Binder variants against cobalt-precorrin-6 synthase

The target is cobalt-precorrin-6 synthase (anaerobic) from Crocosphaera watsonii, and the sequence shown may be one domain of it.

Target sequence: MEGLSLLGTSGISQPLSSPDQLESYQQELREKAKQSDTLVFCIGENGLNLAKQMGIKEQNLIKTANWLGALLVTAAREEIEDILLLGYHGKLIKLAGGIFHTHHHLADGRIETLITHGAKMGLETAILQQLLDCKTTEEGLQLLMKIDAENNYNWTARIYNSLAETIDKRSRNYVKNYIDFDVNIGSILFGRDRQIIMVSEAGKLLQNKLIV

Starting binder, a minibinder of 73 residues: SDLLRKANRIDELIAKGTPDSLAGAIVVLEKVQRRLKQVREAGEETADSEEVRRRVPIIIVGIQALAARLAAQ

Computed backbone of the complex, before any changes:
């Protein structure tokens, strides 16, 4: 490789850097798995900072970047017993829809997943139609919170509880497709202001275990 | 206790007896090995824990040999 740049790799490095990036994340996980049977997967923007504010030790923290599915499987291969998914609700809702790969250009599915769980909880058609007009899951969350506040309802809590339990279940099933191991998985969904929106039942138990 | 839980997991993985489950058993045994080395380095080793620490590497080699035979068939 001659004459392209001083580093000689800028035009070719993209395919080589992606496998190297995943391996780097997996190696960090393997090192931390030597010291603990419980990991916290920090998913999306401010998740790492929120985990630290909650008192979770650095040794338990894993940034997932775009590699959530692969890192779940790596953790299972390392015999990690418990995983706490800590993430922005817009990112974690994809898992409730069964999407563990970040490069889906064909379908996002996030607002549709929110609507499905709204329908499951008994949201009336008029509200479901308003959710369809939302461009983001954050807009959907804000609409639900407004309806709850105006009518003294609890739709947000009921729907997000259903989402969190589904996230846990589908994450366990995703791992089970690769490794015959029942990893305990819980989740904490947070919002734009880093407020906790919902903690799954397994998430509550794991949070208590992790906070010294 | 944590070591009892790991011992039960090792037994489960060995009983399953697939190449993947035997690889898992080795992973758990290596976690036990590291824990027991830490106990020794802290001066807290007993006669019982010393015996387990000495036997773990031998068990790992045996499982590795078994896993290799199963993967090759």
């Amino acid at each position: 490789m001659e004459g392209l740049s001083l580093l000689g790799t800028s035009g070719i490095s993209q395919p080589l850097s992606s496998p190297d990036q995943l391996e780097s994340y997996q190696q960090e996980l393997r090192e931390k798995a030597k010291q603990s049977d419980t990991l916290v997967f920090c998913i999306g923007e401010n998740g790492l900072n929120l985990a630290k504010q909650m008192g979770i030790k650095e040794q338990n923290l894993i940034k997932t970047a775009n590699w959530l599915g692969a890192l779940l499987v790596t953790a299972a291969r390392e015999e990690i017993e418990d995983i706490l998914l800590l993430g922005y609700h817009g990112k974690l809702i994809k898992l409730a829809g069964g999407i563990f790969h970040t490069h889906h250009h064909l379908a996002d599915g996030r607002i549709e997943t929110l609507i499905t769980h709204g329908a499951k909880m008994g949201l009336e058609t008029a509200i479901l139609q308003q959710l369809l007009d939302c461009k983001t899951t954050e807009e959907g969350l804000q609409l639900l919170m407004k309806i709850d506040a105006e009518n003294n309802y609890n739709w947000t809590a009921r729907i997000y509880n259903s989402l969190a339990e589904t996230i846990d279940k589908r994450s366990r099933n995703y791992v089970k497709n690769y490794i015959d191991f029942d990893v305990n998985i819980g989740s904490i969904l947070f919002g734009r202001d880093r407020q906790i929106i919902m903690v799954s039942e397994a998430g509550k138990l794991l949070q208590n275990k992790l906070i010294v | 206790s944590d070591l009892l839980r790991k011992a039960n997991r090792i037994d489960e993985l060995i009983a399953k007896g697939t190449p993947d489950s035997l690889a898992g058993a080795i992973v758990v045994l290596e976690k036990v090995q590291r824990r027991l080395k830490q106990v020794r380095e802290a001066g807290e080793e007993t006669a019982d824990s010393e015996e387990v620490r000495r036997r773990v590497p031998i068990i790992i080699v045996g499982i590795q040999a078994l896993a290799a035979r199963l993967a090759a068939q």

Nothing here was measured in a laboratory: the structures are modelled, and each effect on binding is a call made from how a structure prediction model rates the interface.

1. Begin with Arg9, in helix 1 of the binder. It forms a salt bridge with the target's Glu79 and rests against the target's Phe181. The swap is R9H, made in the starting design, which is the first running best. If you tried R9H in the binder, what outcome for binding would you anticipate?
Prediction: A decline, and a plain one, so the starting design stays the running best. The model cannot place His9 with any confidence, so no new contact can be read. A likely reason is that histidine is shorter than arginine and mostly neutral near physiological pH, which makes it a weaker partner for Glu79.

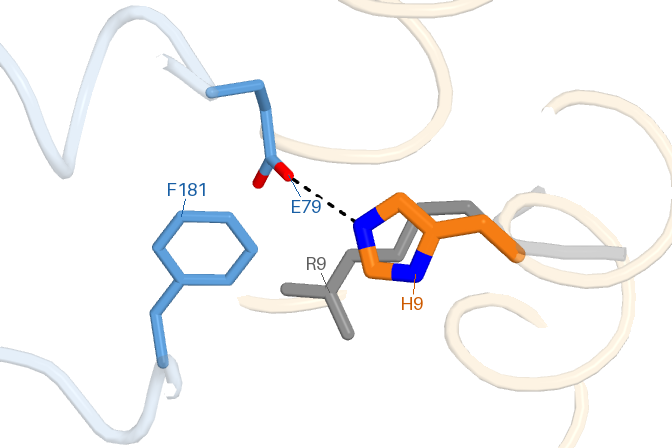
Close-up of R9H, with the old side chain in gray, the new one in orange and the target's Glu79 and Phe181 in blue. In every panel, a dashed line is a polar contact in that particular model; the text goes by what most predictions agree on, which may be fewer bonds.

2. Stay at the same position and the same running best, where Arg9 still pairs with target Glu79 and touches target Phe181. Now the swap is R9Q, which keeps a polar side chain but gives up the charge. Can the R9Q variant out-bind the running best?
Prediction: No, it is expected to fall far short, and the running best is unchanged. Gln9 has no reliably modelled position. Glutamine can hydrogen-bond, but being neutral it cannot form a salt bridge with Glu79, and that probably accounts for at least part of the loss.

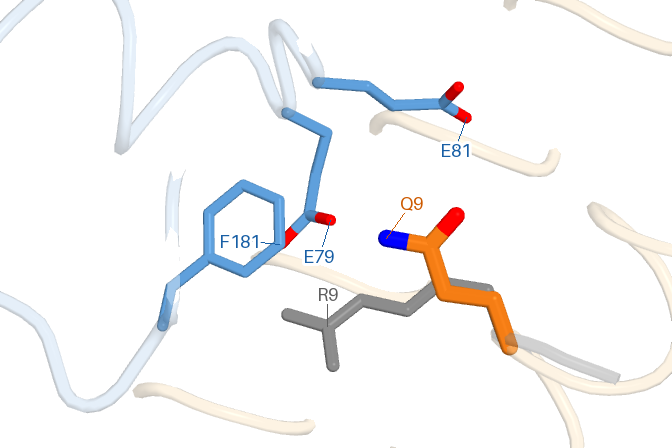
Close-up of R9Q, the variant laid onto the earlier design's pose, with the target's Glu79, Glu81 and Phe181.

3. Move to helix 2 of the binder, where Gly24 has no side chain to offer and only grazes the target's Glu79. The swap is G24R. Any binding penalty from G24R?
Prediction: None; it's a bonus, and a large one. This variant becomes the running best. Arg24 is modelled in a salt bridge with target Glu79, its side chain hydrogen-bonds to the backbone of target Asp180, and it lies against target Arg77, Glu79 and Ile179. Two smaller contacts disappear, Lys16 against Asp180 and Val27 against Glu79. The gain probably comes from putting a long, positive side chain beside an acidic residue where there was none before.

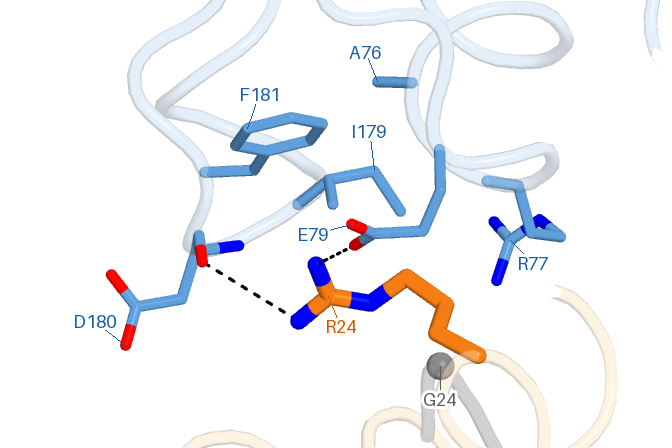
Close-up of G24R, with the target's Ala76, Arg77, Glu79, Ile179, Asp180 and Phe181.

4. With Arg24 now in place, look at Lys31, also in helix 2. It forms a salt bridge with the target's Asp37, and its side chain hydrogen-bonds to the backbone of target Glu78 and Glu79. The swap is K31H. Is K31H tolerated without loss of affinity?
Prediction: No, much of the affinity is expected to be lost, and the G24R design remains the running best. The model gives His31 no dependable position. Lysine is longer and reliably charged, so the shorter, mostly neutral histidine is likely a poor substitute for a residue that serves several partners at once.

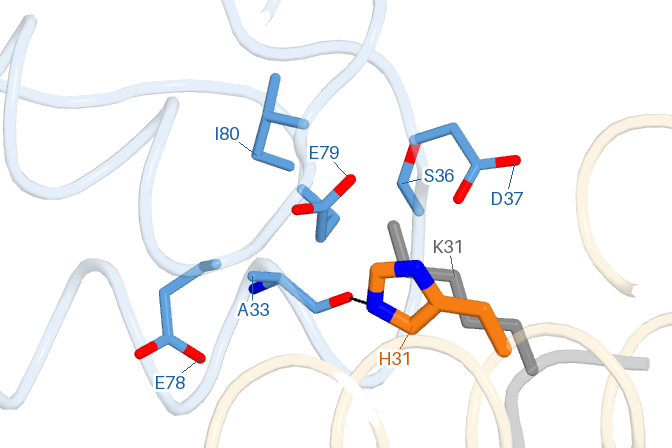
Close-up of K31H, with the target's Ala33, Ser36, Asp37, Glu78, Glu79 and Ile80.

5. Return to Arg9 in helix 1, which in the running best still bridges to target Glu79 and rests on target Phe181. The swap is R9S, to a small polar residue. I'd be much obliged if you could tell me whether R9S improves the affinity of this binder for the target.
Prediction: No, affinity drops sharply, and the running best stands. Ser9 makes no lasting contact with the target. The neighbors shift: Lys6 picks up a salt bridge with target Glu81, Arg24 reaches Phe181 and Val27 meets Glu79, while Arg5 loses its salt bridge with Asp37 and Arg24 leaves Arg77. Serine is probably too short, and has no charge, to do arginine's work, and the new contacts do not make up for it.

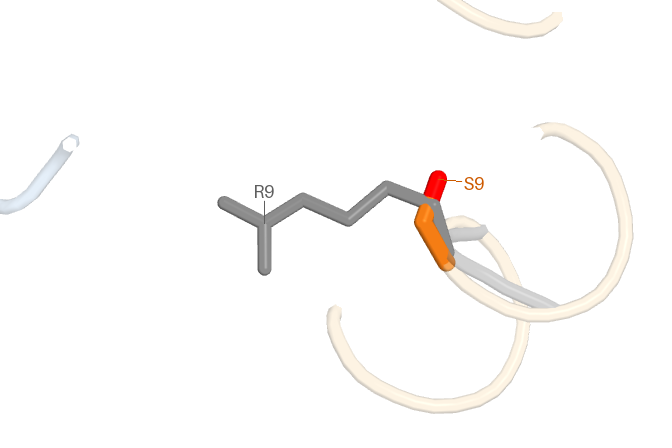
Close-up of R9S, the old binder laid onto the new pose, with no target residue close enough to be drawn.

6. What does Arg24 contribute, its length or its charge? In the running best it bridges to target Glu79, hydrogen-bonds to the backbone of Asp180 and lies against Arg77, Glu79 and Ile179. The swap is R24M, to a long but uncharged side chain. If you tried R24M in the binder, what outcome for binding would you anticipate?
Prediction: A decline, and a large one, with the running best kept. Met24 is not confidently placed. Methionine can fill space but cannot form a salt bridge, which suggests that length without charge is not enough here.

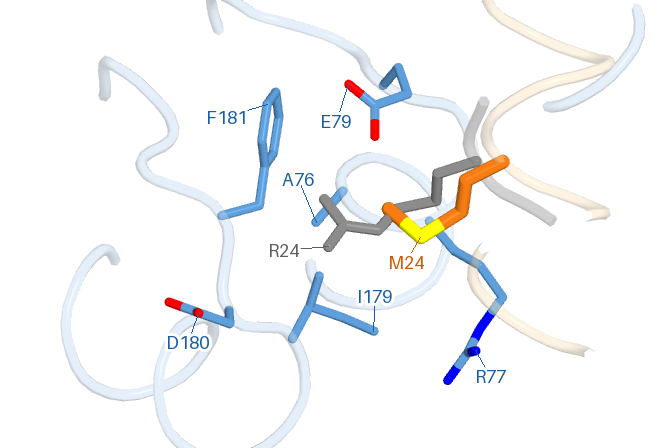
Close-up of R24M, with the target's Ala76, Arg77, Glu79, Ile179, Asp180 and Phe181.

7. Leu13 sits in helix 1 of the binder and makes only marginal contact with the target's Glu79. The swap is L13F, to a larger, aromatic side chain. Can the L13F variant out-bind the running best?
Prediction: No, it is expected to fall far short, and the running best holds. Phe13 does lie more fully against target Glu79, and so does Val27, but Arg24 loses its contact with target Arg77. More contact is not better binding here. One plausible reason is that a bulky aromatic ring gains little from an acidic neighbor while crowding the residues around it.

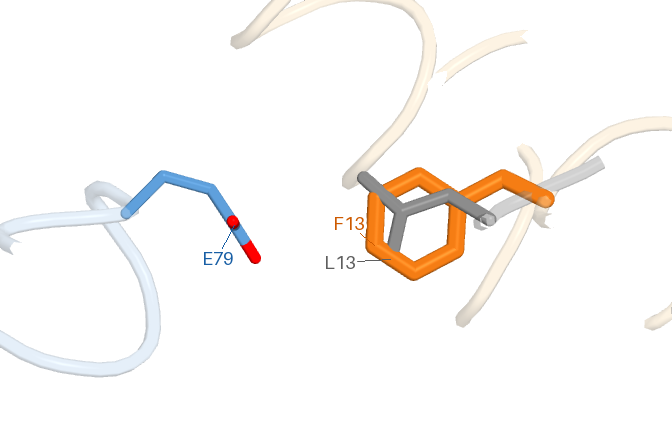
Close-up of L13F, with the target's Glu79.

8. Now three swaps at once: K6R, K16R and R34Y. In the running best, Lys6 pairs with target Asp37 and Lys16 with target Asp180, both from helix 1. Arg34, in helix 2, rests against target Lys34 and hydrogen-bonds to its backbone. Any binding penalty from K6R, K16R and R34Y together?
Prediction: Yes, a plain penalty, and the running best is kept. Arg6 and Arg16 keep the salt bridges, and Arg16 adds a hydrogen bond to the backbone of Asp180. Tyr34 moves to target Gln35, and Arg24 loses its hydrogen bond to the backbone of Asp180. That last loss may matter, but the three swaps cannot be told apart.

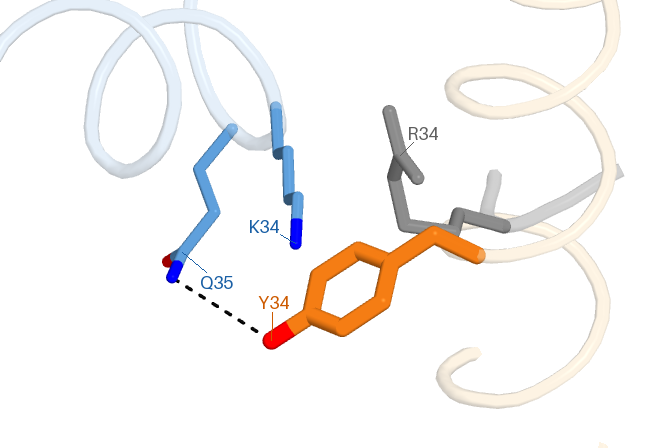
Close-up of R34Y, with the target's Lys34 and Gln35.

9. Another trio: D2G, K6R and R24K. Asp2, near the start of helix 1, sits uncomfortably close to target Asp37, since both are negative. Lys6 pairs with that same Asp37, and Arg24 holds Glu79, the backbone of Asp180, Arg77 and Ile179. Is this trio tolerated without loss of affinity?
Prediction: No, a large loss is expected, and the running best is unchanged. None of the three new side chains has a trustworthy position. Removing a negative charge beside Asp37 might have been expected to help, so the harm may lie in another of the swaps, but this variant cannot say which.

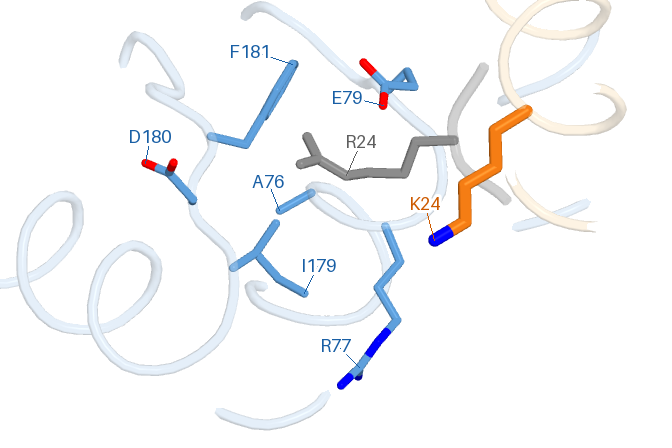
Close-up of R24K, with the target's Ala76, Arg77, Glu79, Ile179, Asp180 and Phe181.

10. Three swaps in helix 2: D20K, V27A and R34I. Asp20 only brushes target Arg77 and Ile179, Val27 lies against target Glu78, and Arg34 contacts target Lys34 and hydrogen-bonds to its backbone. I'd be much obliged if you could tell me whether these swaps improve the affinity of this binder for the target.
Prediction: No, affinity falls a long way, and the running best stays. The model settles on no clear position for Lys20, Ala27 or Ile34. D20K puts a positive charge near target Arg77, which could repel it, but the blame cannot be assigned among the three.

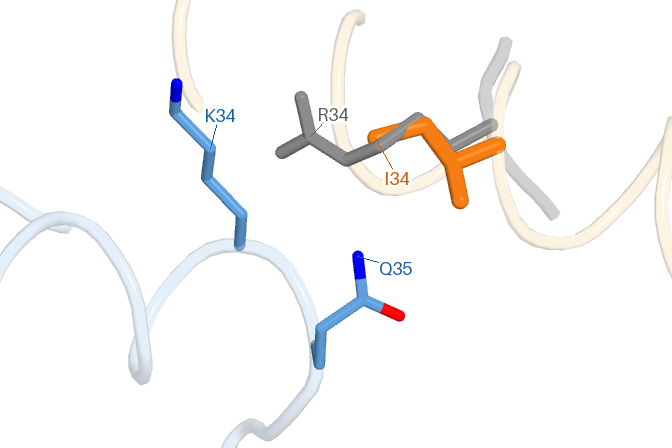
Close-up of R34I, with the target's Lys34 and Gln35.

11. Turn to helix 3, where Arg54, Pro57 and Ala68 make no lasting contact with the target. The swaps are R54A, P57K and A68E. If you tried them together in the binder, what outcome for binding would you anticipate?
Prediction: An improvement, plain though not dramatic, and this variant becomes the running best. Ala54, Lys57 and Glu68 do not touch the target either, so the contacts do not explain the gain, and it cannot be credited to any one swap.

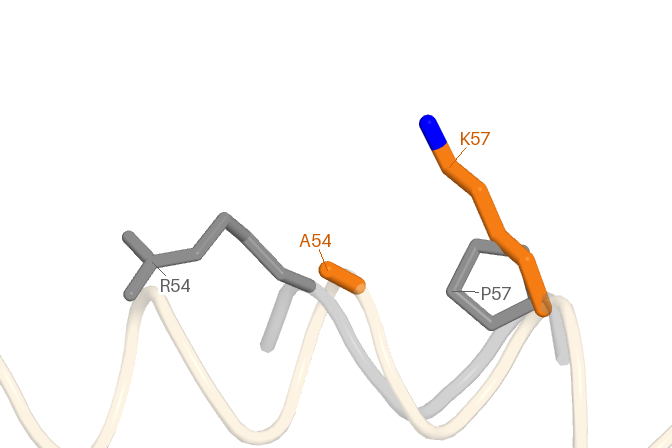
Close-up of R54A and P57K, with no target residue close enough to be drawn.

12. On this new running best, three swaps come together: R5W, K31M and R34K. Arg5, in helix 1, forms salt bridges with target Asp37 and Glu81. Lys31 bridges to Asp37 and hydrogen-bonds to the backbone of Glu78 and Glu79, and Arg34 rests on target Lys34. Can this variant out-bind the running best?
Prediction: No, it is expected to fall far short, and the running best remains. Trp5, Met31 and Lys34 all lack a confident position. Two of the swaps remove positive charges that face acidic residues, a likely source of the loss, though the shares cannot be divided.

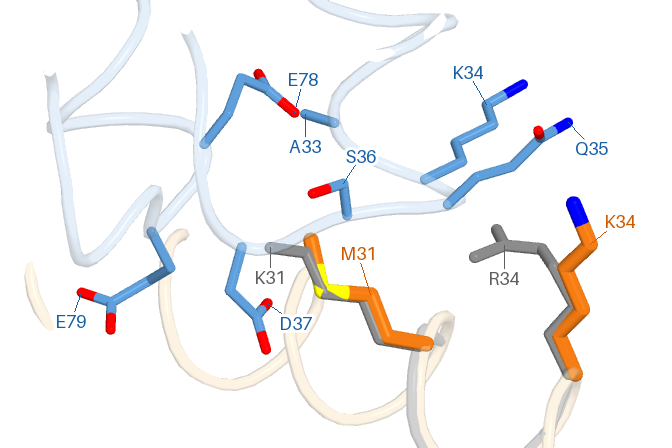
Close-up of K31M and R34K, the variant laid onto the earlier design's pose, with the target's Ala33, Lys34, Gln35, Ser36, Asp37, Glu78 and Glu79.

13. What if Arg5 changes alone? It still bridges to both Asp37 and Glu81 of the target. The swap is R5Y. Any binding penalty from R5Y?
Prediction: Yes, a large penalty, and the running best is retained. Tyr5 lies against target Glu81. Around it, Ser1 hydrogen-bonds to Glu81, Lys6 gains a salt bridge with Glu81, the binder's Gln38 hydrogen-bonds to target Gln35, and Asp2 is no longer crowded against Asp37. Even so, the variant ranks far lower, probably because neutral tyrosine cannot replace the two salt bridges.

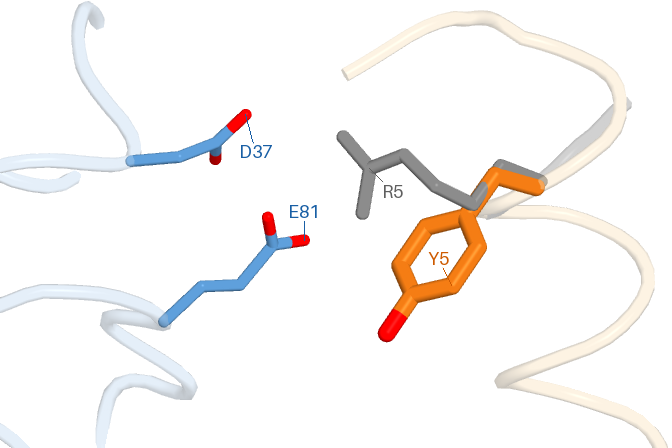
Close-up of R5Y, with the target's Asp37 and Glu81.

14. Back to Arg24, with its salt bridge to target Glu79, its hydrogen bond to the backbone of Asp180, and its contacts with Arg77, Glu79 and Ile179. The swap is R24Q. Is R24Q tolerated without loss of affinity?
Prediction: No, affinity is largely lost, and the running best is unchanged. Gln24 hydrogen-bonds to target Glu79 and touches Ile179. Lys6 gains a salt bridge with Glu81 and Val27 a contact with Glu79, while Arg5 loses its salt bridge with Asp37. A neutral hydrogen bond to Glu79 is probably a weak replacement for a charged pairing.

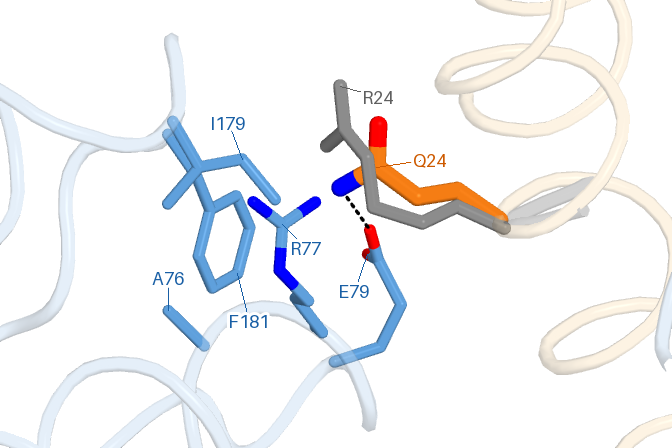
Close-up of R24Q, the old binder laid onto the new pose, with the target's Ala76, Arg77, Glu79, Ile179 and Phe181.

15. Would lysine serve at position 24? Here it arrives in company: R24K, V27K and R34L, all in helix 2. Arg24 has the contacts just described, Val27 lies against target Glu78, and Arg34 against target Lys34. I'd be much obliged if you could tell me whether these swaps improve the affinity of this binder for the target.
Prediction: No, affinity drops heavily, and the running best stands. Lys24 keeps the salt bridge with Glu79 and the contact with Arg77, but not those with Ile179 and the backbone of Asp180. Lys27 gains a salt bridge with Glu78, Leu34 shifts to target Gln35, and Arg5 loses Asp37. The lost contacts may outweigh the new salt bridge, but no single swap can be blamed.

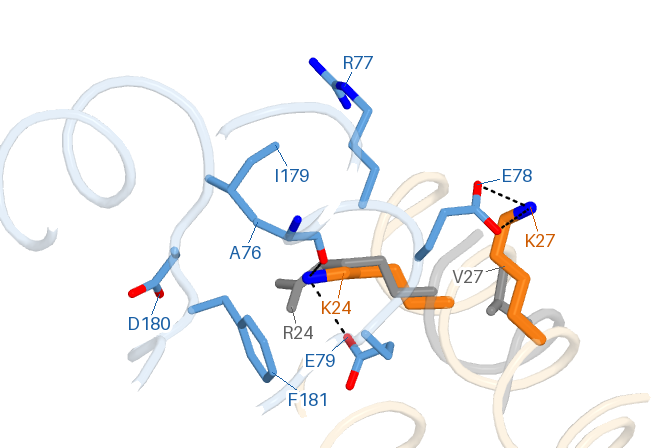
Close-up of R24K and V27K, with the target's Ala76, Arg77, Glu78, Glu79, Ile179, Asp180 and Phe181.

16. Three swaps in helix 1: R5N, K6I and K16R. Arg5 bridges to target Asp37 and Glu81, and Lys6 to Asp37. Lys16 bridges to Asp180 and hydrogen-bonds to its backbone. If you tried these in the binder, what outcome for binding would you anticipate?
Prediction: A decline, again large, with the running best kept. Asn5, Ile6 and Arg16 are all left without a confident position. Two positive charges facing acidic residues are gone, which probably hurts, though the parts played by each swap stay mixed.

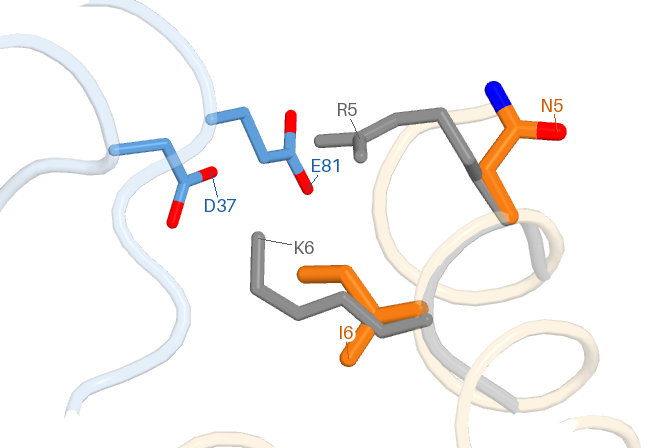
Close-up of R5N and K6I, the variant laid onto the earlier design's pose, with the target's Asp37 and Glu81.

17. Arg9 once more, with its salt bridge to target Glu79 and its contact with target Phe181. The swap is R9L, to a greasy side chain that might seem to suit the phenylalanine. Can the R9L variant out-bind the running best?
Prediction: No, it is expected to fall far short, and the running best is unchanged. Leu9 has no well-defined position. Leucine cannot pair with Glu79, and any liking for Phe181 evidently does not compensate in the model.

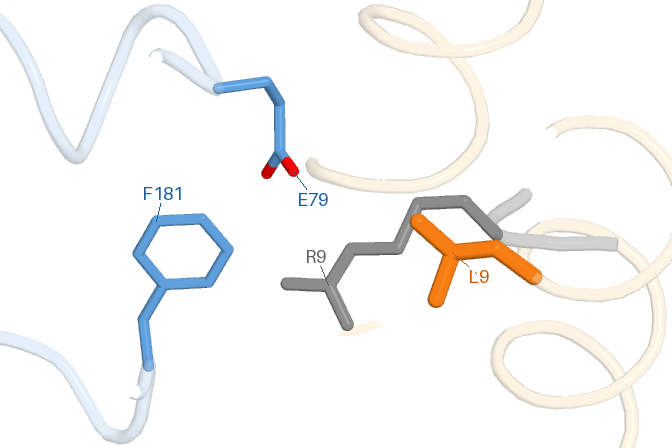
Close-up of R9L, with the target's Glu79 and Phe181.

18. Last, three swaps in helix 2: D20I, K31Y and R34Q. Asp20 only skims target Arg77 and Ile179. Lys31 bridges to Asp37 and hydrogen-bonds to the backbone of Glu78 and Glu79, and Arg34 rests on target Lys34. Any binding penalty from these swaps?
Prediction: Yes, a large one, and the running best is kept. Ile20, Tyr31 and Gln34 are not placed with confidence. Losing the positive charge of Lys31 is a likely contributor, since tyrosine cannot form its salt bridge, but the other two swaps may share the blame.

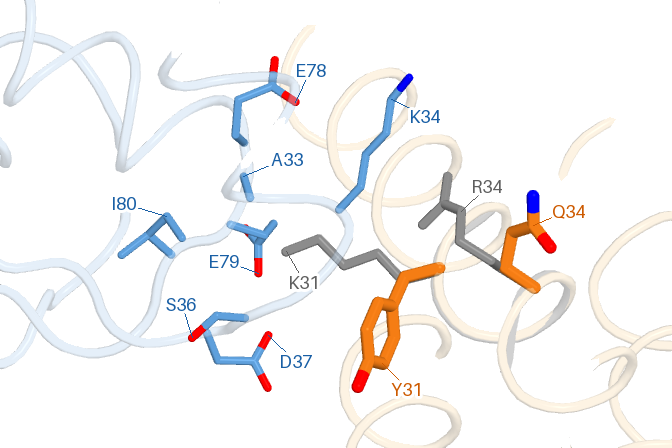
Close-up of K31Y and R34Q, the variant laid onto the earlier design's pose, with the target's Ala33, Lys34, Ser36, Asp37, Glu78, Glu79 and Ile80.

The overall best is therefore the variant that carries G24R together with R54A, P57K and A68E. It is predicted to bind far better than the starting design, though whether it binds at all is unknown.

Final design: SDLLRKANRIDELIAKGTPDSLARAIVVLEKVQRRLKQVREAGEETADSEEVRARVKIIIVGIQALAERLAAQ

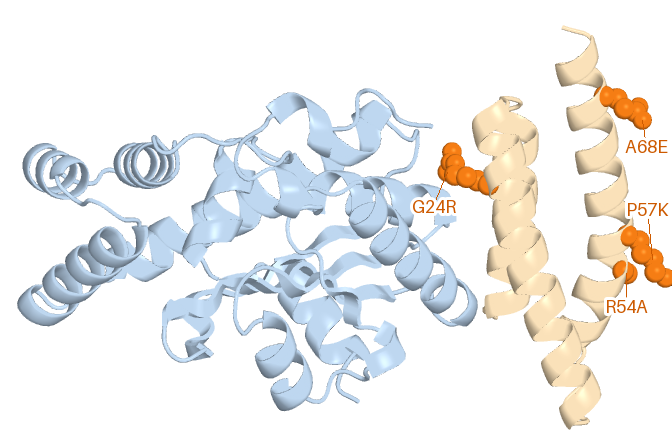
The whole final complex, with the target in pale blue, the binder in pale orange and the side chains that differ from the start as orange spheres.

What does this target want from a binder? The predictions favor long, positively charged side chains set against its acidic residues: Asp37, Glu79, Glu81 and Asp180. Position 24 is the clearest case. Arginine there is strongly favored over glycine, methionine and glutamine, each compared directly, while lysine was tried only alongside other swaps. Position 9 also favors arginine, since histidine, glutamine, serine and leucine all do worse. Arginine at position 5 is favored over tyrosine, and lysine at position 31 over histidine, each in a direct comparison.

Elsewhere, hold the lessons more loosely. Lys6 and Lys16 make sensible salt bridges, but they were changed only in groups. So were Val27 and Arg34, and no replacement at either came out ahead. At position 13, avoid the bulk of phenylalanine, even though it adds contact. In general, be wary of trading a charged partner for a neutral or greasy one, and do not count contacts as if they were all equal. Finally, the swaps in helix 3 suggest that residues away from the interface can matter to the prediction, for reasons the contacts do not reveal.